Tuning an antibody interface against an Actinomyces DUF6881 protein

The starting design is an antibody Fv that sits across the loops and a neighboring helix of a DUF6881 domain-containing protein from Actinomyces. Every complex described here is modeled, and every binding outcome is a prediction from those models, with nothing measured.

Target sequence: MSQYILSDWRSDDPENPFIVFVQIDSERYLERIINVFRDGRVEIESLWEEDPINISPPVPELQFINDQDEFTACYTTASLFETTWKEATDTRRLSPTSVNNLMQTLHNPDQGSGSA

Starting design: VH: QVQLVESGGGVVRPGRSLRLSCAASGFTFSSYDMNWVRQAPGKGLEWVAYIRSSGSKKYYRDSVKGRFTISRDDSKNTLYLQMNSLRTEDTAVYYCARLQIILSNDLTEEIVPLVWGLGTTVTVSS VL: DIVMTQSPLSLSVTPGEPASISCRSSQSVLYVYGLYWLDWYLQKPGHSPQLLIYLASNRYSGVPDRFSGSGSGTEYTLKISRVEAEDVGVYYCMQSVSYPITFGQGTKLEIK

Co-folded model of the target and the binder:
């Protein structure tokens, strides 16, 4: 069962993405990555191929990511990831509306949790 | 103490096979991804193969794909490399290694290290 | 493949003097979350490699504090503030962000 981690990266280097959205497998290995840059450009990567490009260690737990001053991260939904992935794949960009939605999810993470 | 001990090297002719073993101790072997790395005489280091801790994924450098098979037996704490159709360019010292750094959620916990074995020598010559 | 290029390939250092080794990658070794999967190893004569620095700048436990790593993107540096006789060997940088895992050519450090 896949999990989905949305993060912002407050890096001073404009060559770094400011939003990083990942899908990970049940062993926490990356399956897909969406890197969003400040100008709305995206870079995407799928690591499901038979000869994967990336054999790096599993993605760290959320607390490790959030303990870094430069990052804010949360778990989020498959629906949000798939919608973002489709836009990124179709256009190689994210609209300002889509970016704002991702940033709002990061600032208000319980809006994606279930309600009772 | 973490220890990796390779065995199974030797001198063989081209086209023959060897099976390397790596006995692991001092850590929970089943929790770690494992690698084979080789070093030809007088040369640098060259990654060969990788296997996930679960055994679910295996990856190989292009020059050995189809000829070499990495495997593990967690009940014996042992990593294997089956080397078929050996070529002279496979001549090297072969190391087993943990090359994956595990990042802990506990910031005071030491990172479990990248560990290399002592190596076993494979010589392929006619 | 990400090509790792070390400079210099050979270093002769007077004991107590500093040393610096650079490693350039053909493309960024940035993974995710600001993690630069670049490690430094020392292979002493007759021994297997041993870890010095991981994730570009983190000194592995038990490694003397005279060793330090820095860098980002495509350029990385290992520094030894005061070289000692026990530091002799071949130093390798390694990237593990992209298949295949690749190493620099090695830098041989000798005592003058």
């Amino acid at each position: 069962m896949s999990q989905y981690i949305l993060s912002d990266w407050r890096s001073d280097d404009p060559e770094n993405p400011f939003i990083v959205f990942v899908q990970i497998d049940s062993e926490r290995y990356l399956e897909r990555i969406i890197n969003v840059f400040r100008d709305g450009r995206v870079e995407i990567e799928s690591l499901w191929e038979e000869d994967p490009i990336n054999i790096s260690p599993p993605v760290p737990e959320l607390q490790f990511i959030n303990d870094q001053d430069e990052f804010t991260a949360c778990y989020t939904t498959a629906s949000l990831f798939e919608t973002t992935w489709k836009e990124a794949t179709d256009t190689r960009r994210l609209s300002p509306t889509s970016v704002n939605n991702l940033m709002q999810t990061l600032h208000n993470p319980d809006q994606g949790s279930g309600s009772a | 103490q973490v220890q990796l001990v390779e065995s199974g090297g030797g001198v063989v002719r081209p086209g023959r096979s060897l099976r390397l073993s790596c006995a692991a101790s001092g850590f929970t072997f089943s929790s770690y991804d494992m690698n084979w790395v080789r070093q030809a005489p007088g040369k640098g280091l060259e990654w060969v193969a990788y296997i996930r801790s679960s055994g679910s994924k295996k990856y190989y450098r292009d020059s050995v794909k189809g000829r070499f098979t990495i495997s593990r037996d967690d009940s014996k704490n042992t990593l294997y490399l089956q080397m078929n159709s050996l070529r002279t360019e496979d001549t090297a010292v072969y190391y087993c290694a943990r090359l994956q750094i595990i990042l802990s959620n506990d910031l005071t916990e030491e990172i479990v290290p990248l560990v290399w074995g002592l190596g076993t020598t494979v010589t392929v010559s006619s | 493949d990400i090509v790792m290029t070390q400079s210099p390939l050979s270093l002769s250092v007077t004991p107590g003097e500093p040393a610096s080794i650079s490693c350039r990658s053909s493309q960024s070794v940035l993974y995710v979350y600001g993690l630069y999967w670049l490690d430094w190893y020392l292979q002493k004569p007759g021994h297997s490699p041993q870890l010095l620095i991981y994730l570009a700048s983190n000194r592995y436990s038990g490694v003397p504090d005279r060793f330090s790593g820095s860098g980002s993107g495509t350029e990385y540096t290992l520094k030894i503030s005061r070289v000692e006789a026990e530091d002799v060997g071949v130093y390798y940088c390694m990237q593990s962000v992209s298949y295949p895992i690749t190493f620099g050519q090695g830098t041989k450090l000798e005592i003058k």

Numbering runs sequentially along each chain, without an antibody scheme. Binder residues carry VH or VL, and unprefixed residues belong to the target.

VH Arg52 forms salt bridges with Asp25 and Glu27 and lies against Tyr29, while VH Ser54 and VH Ser56 hydrogen-bond to Glu27. VH Leu103 rests on Pro60 and Phe64. In CDR-L1, VL Tyr31 hydrogen-bonds to the Pro57 backbone, and VL Tyr33 nestles among Val59, Pro60, Ile65 and Phe71. CDR-L3 meets the target at Ile53.

The first variant changes VH Ser54 to Thr, VH Leu107 to Lys and VL Gly34 to Trp, and is predicted to destabilize the complex severely. No reliable pose emerges, so the new contacts are unknown. The glycine lies beside Trp9 and Phe71, where tryptophan may not fit, and lysine may be a poor substitute for leucine against Phe64.

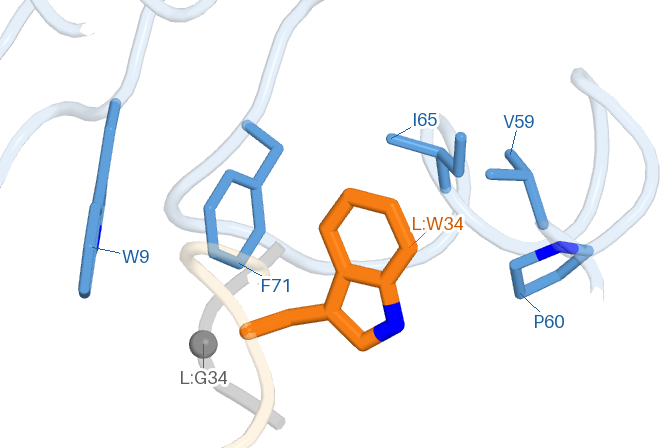
VL Gly34 to Trp near target Trp9 and Phe71, with the old residue in gray, the new in orange and target residues in blue. In every panel, a dashed line is a polar contact in that particular model; the text goes by what most predictions agree on, which may be fewer bonds.

Replacing VL Leu30 with Thr, VL Val32 with Thr and VL Tyr33 with Phe leaves predicted affinity about level. The phenylalanine reaches Ile5, Ser7, Val20 and Val22, and VL Thr32 meets target Leu30. Lost contacts with Trp9, Pro60 and Gln68 may offset these additions, and the starting design is kept.

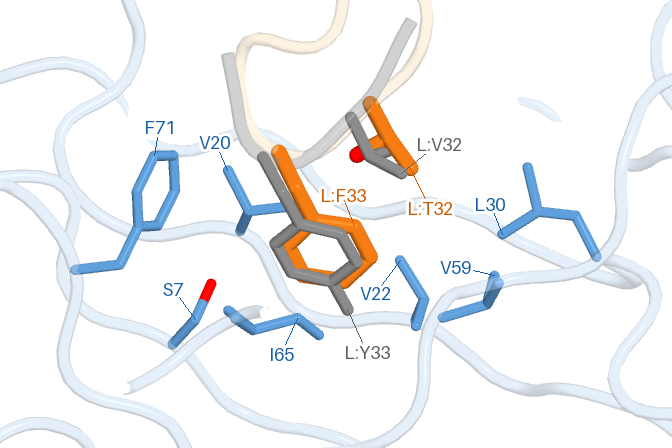
VL Tyr33 to Phe and VL Val32 to Thr, with target Val20, Val22 and Leu30.

VH Asp33 to Tyr, VL Ser96 to Leu and VL Val97 to Tyr together bring a large predicted loss. The aspartate originally hydrogen-bonds to Tyr29, and the two VL residues skim the loop from Asn54 to Ser56. Enlarging all three may crowd the interface, though the new pose is too uncertain to tell.

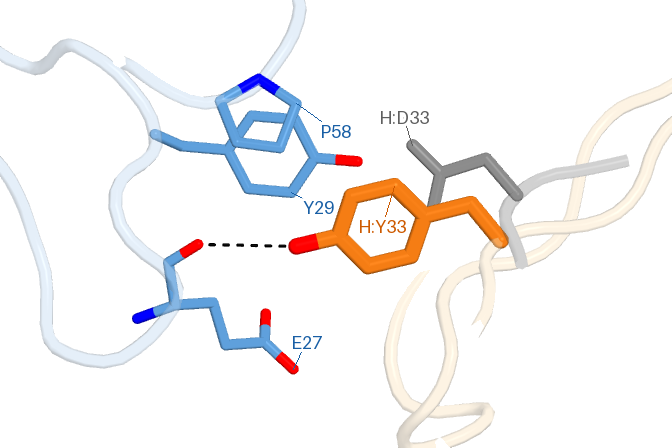
VH Asp33 to Tyr beside target Glu27, Tyr29 and Pro58.

With VH Asn105 to Asp, VL Leu30 to Ile and VL Tyr36 to Trp, predicted affinity falls. The aspartate contacts Gln63 in place of Glu61, perhaps because like charges repel. Neither new VL side chain holds a lasting contact, so the packing against Trp9 goes. Even a leucine's isomer need not reach the same surface.

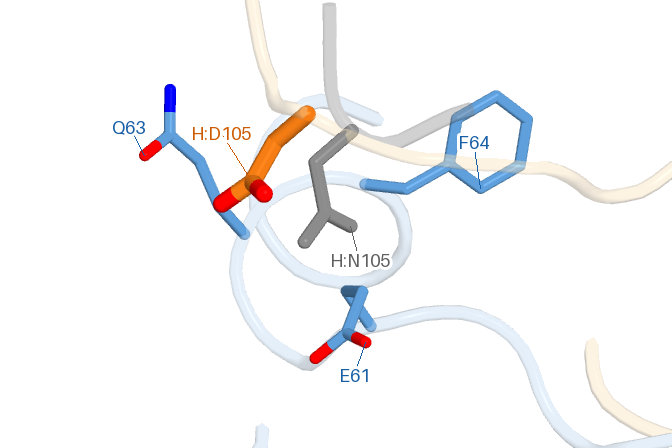
VH Asn105 to Asp near target Glu61, Gln63 and Phe64.

The next variant, VH Ser104 to Val with VL Tyr33 to Gly and VL Tyr99 to Leu, is predicted to diminish binding sharply. Glycine has no side chain to cover the hydrophobic patch around Val59, Ile65 and Phe71, a plausible source of the loss. VL Leu99 also trades Ile53 for Ile55, and VH Ser56 releases Glu27.

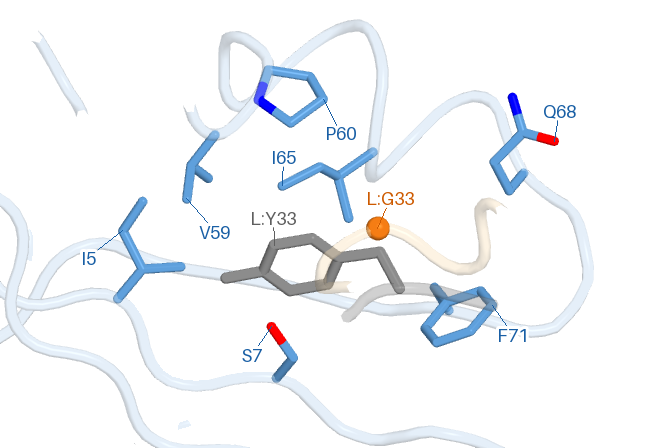
VL Tyr33 to Gly among target Val59, Pro60, Ile65 and Phe71.

Changing VH Ser54 to Ala and VL Ser98 to Phe makes little difference to predicted binding, and neither is kept. The serines' hydrogen bonds to Glu27 and the Ile53 backbone disappear, while VL Tyr36 gains one to Asn16. Either the lost bonds are worth little, as is common where water competes, or the new one compensates.

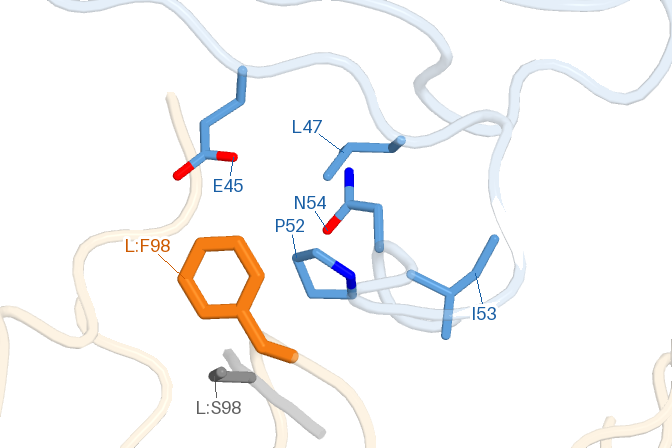
VL Ser98 to Phe near target Glu45, Leu47 and Ile53.

VH Tyr59 to Ser, VL Gly34 to Pro and VL Tyr99 to Asn leave expected affinity essentially unchanged. The proline lies against Trp9 and Phe71, and the asparagine touches Pro52 and Ile55 while hydrogen-bonding to the Ile53 backbone. However, CDR-H2 loses its salt bridge and hydrogen bonds to Glu27. The exchange appears even, and the starting design stays.

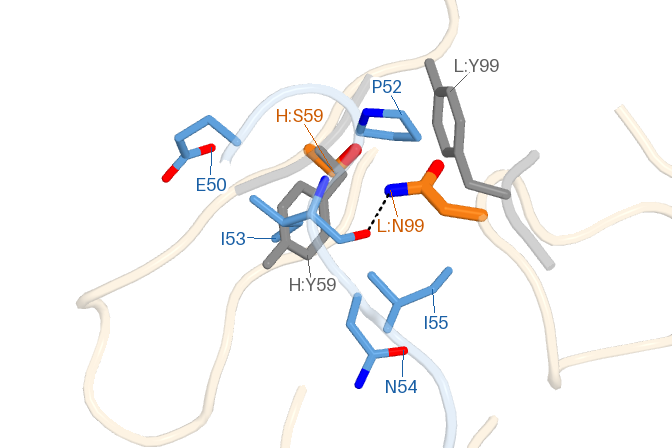
VL Tyr99 to Asn and VH Tyr59 to Ser along target Pro52, Ile53 and Ile55.

Combining VH Tyr50 to Trp, VL Tyr33 to Phe and VL Gly34 to Pro is expected to reduce affinity. The tryptophan gains packing with Tyr29 and Ile55, and the proline with Trp9 and Phe71. Hydrogen bonds to Gln68 and from VH Ser56 to Glu27 vanish, but each also vanishes in a neutral variant, so the contacts do not clearly explain this result.

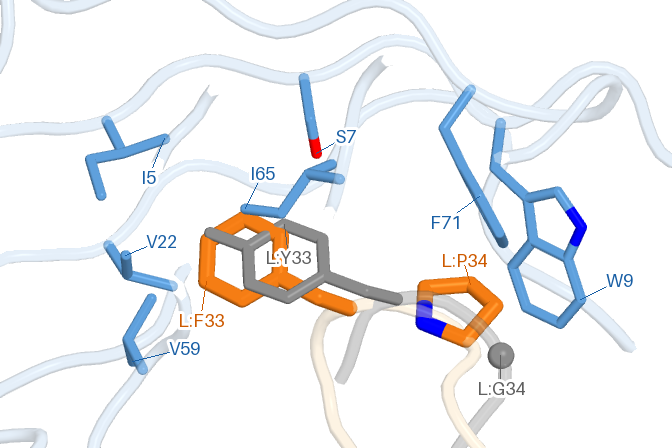
VL Tyr33 to Phe and VL Gly34 to Pro, with target Trp9, Val22 and Phe71.

A variant carrying VH Asn105 to Lys, VL Tyr33 to Asn and VL Ser98 to Phe is predicted to destabilize the complex. All three new side chains only graze the target. The small, polar asparagine gives up most of the tyrosine's packing, again suggesting that the patch around Val59 and Ile65 prefers a ring.

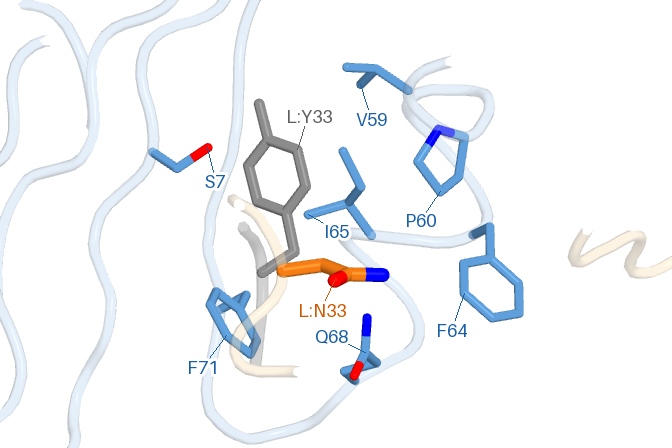
VL Tyr33 to Asn near target Val59, Pro60, Ile65 and Phe71.

After VH Arg52 to Asn, VL Gly34 to Tyr and VL Ile101 to Val, predicted affinity falls steeply. The binder cannot be placed with confidence, so any explanation is tentative. Neutral asparagine cannot reproduce the salt bridges to Asp25 and Glu27, and tyrosine adds bulk beside Trp9 and Phe71.

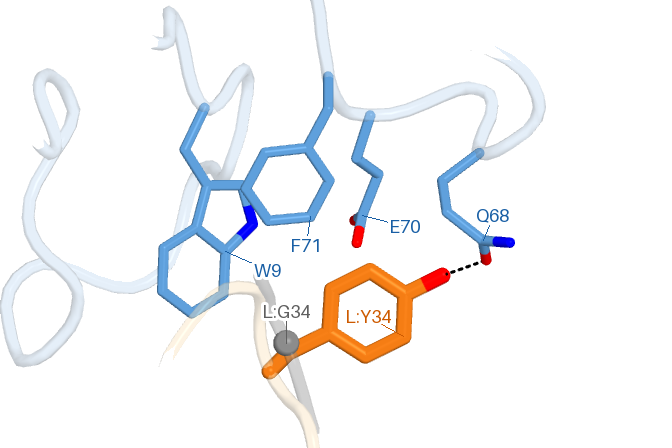
VL Gly34 to Tyr beside target Trp9, Glu70 and Phe71.

VH Ser104 to Tyr, VL Tyr31 to His and VL Gly34 to Tyr give a predicted loss. The histidine keeps target Leu30 but loses Ser56 and the hydrogen bond to Pro57. The binder shifts, with VL Tyr34 settling on Ile65 and Phe71 as VL Tyr33 leaves Val59, Pro60 and Ile65. The adjacent rings may be competing for one patch.

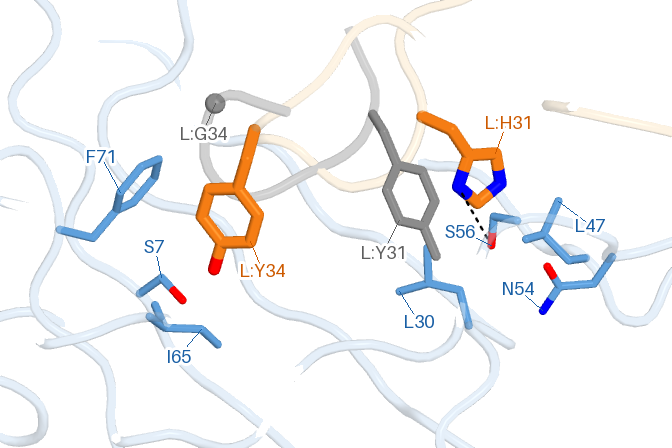
VL Tyr31 to His and VL Gly34 to Tyr, with target Leu30, Ser56, Ile65 and Phe71.

Changing VH Asp33 to Pro, VH Asn105 to Ser and VL Ser98 to Gln is predicted to boost binding. Hydrogen bonds to Tyr29 and Ile53 are lost, and VH Ser105 rests on Gln63. Elsewhere, the VH Ser54 backbone bonds to Glu27, and VH Leu103 pairs backbone to backbone with Glu61. The benefit may therefore lie in how the loops settle. This becomes the best design so far, and all three replacements carry forward.

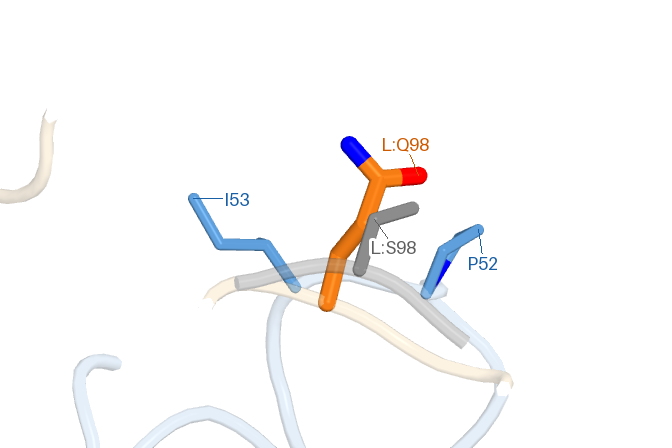
VL Ser98 to Gln near target Pro52 and Ile53, with the old binder laid onto the new pose.

On that background, VL Tyr31 to Phe, VL Gly34 to Ser and VL Val97 to Leu are expected to enhance affinity. Lacking a hydroxyl, the phenylalanine loses the hydrogen bond to Pro57, but it keeps target Leu30, Pro57 and Val59 as neighbors and adds Ile55 and Pro58, a nonpolar setting that should suit it. VL Leu97 lies against Pro57 and bonds through its backbone to Ser56. Their separate contributions are unknown, and all three join the best design so far.

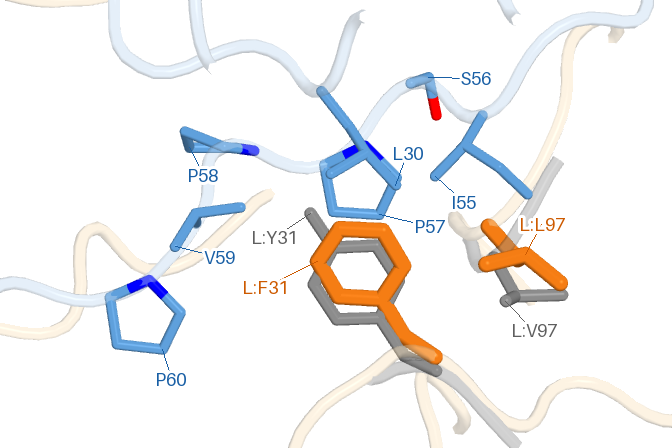
VL Tyr31 to Phe and VL Val97 to Leu, with target Leu30 and Ile55 through Pro60.

Next, VH Arg52 to Leu and VL Leu97 to Phe produce a large predicted loss against that design. VH Leu52 still touches Tyr29 but offers no charge to Asp25 and Glu27. VL Phe97 only brushes the target loop, and hydrogen bonds to Ser56 disappear from this position, VL Ser96 and VH Gln100. Either disruption could be costly.

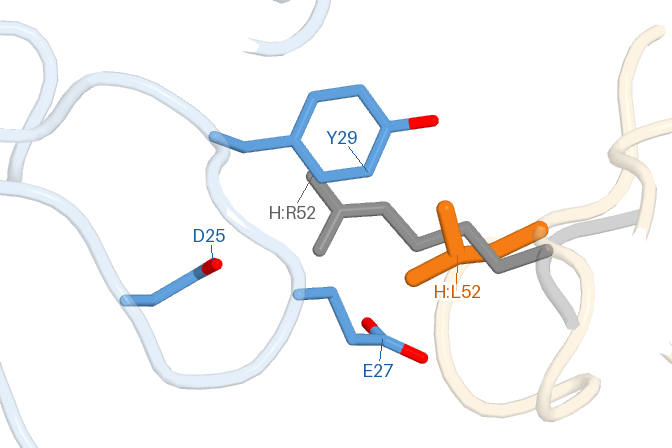
VH Arg52 to Leu facing target Asp25, Glu27 and Tyr29.

VH Pro33 to Trp, VL Phe31 to Asn and VL Ser34 to Lys are predicted to diminish binding greatly. The tryptophan engages Tyr29 and Ile55, and the lysine forms a salt bridge with Glu70. Yet the asparagine abandons nearly all the phenylalanine's packing, while VH Tyr50 and VH Gln100 lose hydrogen bonds. The added contacts apparently cannot repay these losses.

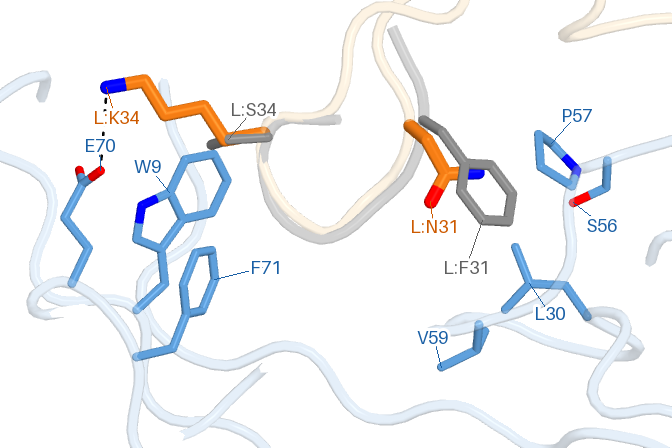
VL Phe31 to Asn and VL Ser34 to Lys, with target Leu30, Pro57 and Glu70.

With VH Pro33 to Met, VH Ser56 to His and VH Leu103 to Trp, predicted affinity falls. The methionine reaches Pro58, while the histidine finds no stable partner. The tryptophan keeps Phe64 but loses Pro60 and the backbone bond to Glu61, suggesting that leucine fits better beside this helix.

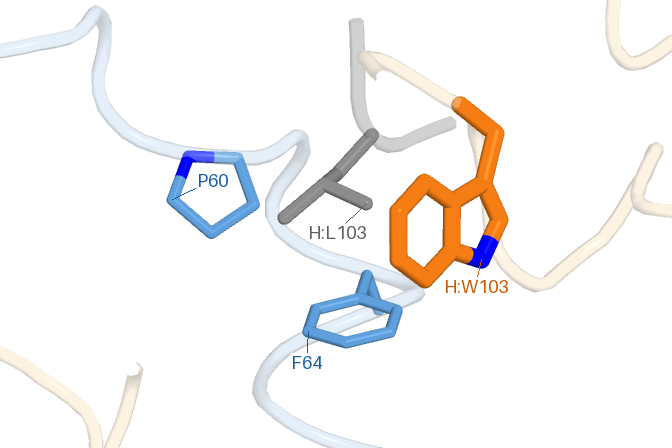
VH Leu103 to Trp beside target Pro60 and Phe64.

Pairing VL Trp37 to Met with VL Tyr99 to Lys is predicted to stabilize the complex. Methionine preserves the contact with Pro57. Where the tyrosine leans on Ser56, the lysine forms a salt bridge with Asp51, hydrogen-bonds to the backbones of Pro52 and Ile53, and lies along Ile53 and Ile55. Its long hydrocarbon stem and charged tip seem well matched to this partly greasy, partly acidic loop, though neither replacement is tested alone. Framework residue VH Lys65 also reaches Asp51, while some hydrogen bonds to Tyr29, Ser56 and Glu61 are lost. Both replacements are kept.

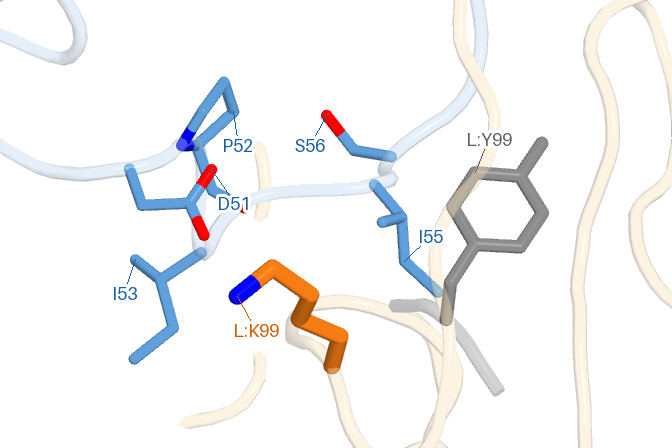
VL Tyr99 to Lys along target Asp51, Pro52, Ile53 and Ile55.

This variant is the best overall, with a confidently modeled interface and a large predicted gain over the start. It carries VH Pro33, VH Ser105, VL Phe31, VL Ser34, VL Met37, VL Leu97, VL Gln98 and VL Lys99.

Final design: VH: QVQLVESGGGVVRPGRSLRLSCAASGFTFSSYPMNWVRQAPGKGLEWVAYIRSSGSKKYYRDSVKGRFTISRDDSKNTLYLQMNSLRTEDTAVYYCARLQIILSSDLTEEIVPLVWGLGTTVTVSS VL: DIVMTQSPLSLSVTPGEPASISCRSSQSVLFVYSLYMLDWYLQKPGHSPQLLIYLASNRYSGVPDRFSGSGSGTEYTLKISRVEAEDVGVYYCMQSLQKPITFGQGTKLEIK

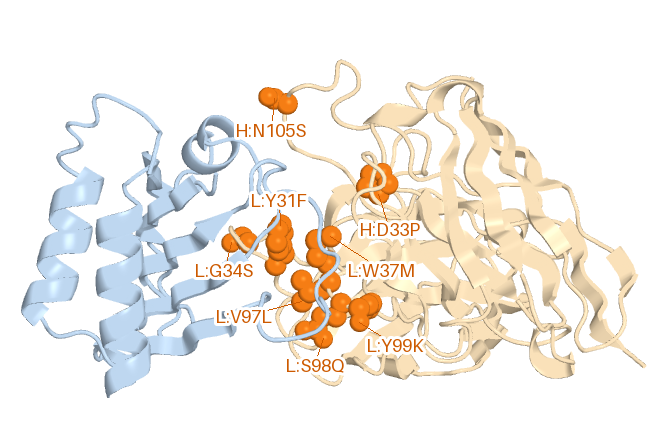
The whole final complex, with the target pale blue, the binder pale orange and side chains that differ from the start as orange spheres.

Because the replacements come in groups, preferences at single positions remain inferences. The predictions favor positive charge at two acidic sites, with VH Arg52 facing Asp25 and Glu27, and VL Lys99 facing Asp51. They also favor nonpolar cover over the proline-rich loop and its neighbors: VL Phe31 on target Leu30 and Pro57, an aromatic ring at VL position 33 against Val59 and Ile65, and VH Leu103 on Pro60 and Phe64. At VL position 97 they favor leucine, whose backbone bonds to the target loop.

The changes to avoid are those that recur in predicted losses: removing VH Arg52, putting small or polar side chains in place of the rings at VL positions 31 and 33, and placing an aromatic ring at VL position 97. Large side chains at VH position 33 and VL position 34 likewise accompany predicted losses, even when they add contacts, so the predictions favor keeping both positions compact.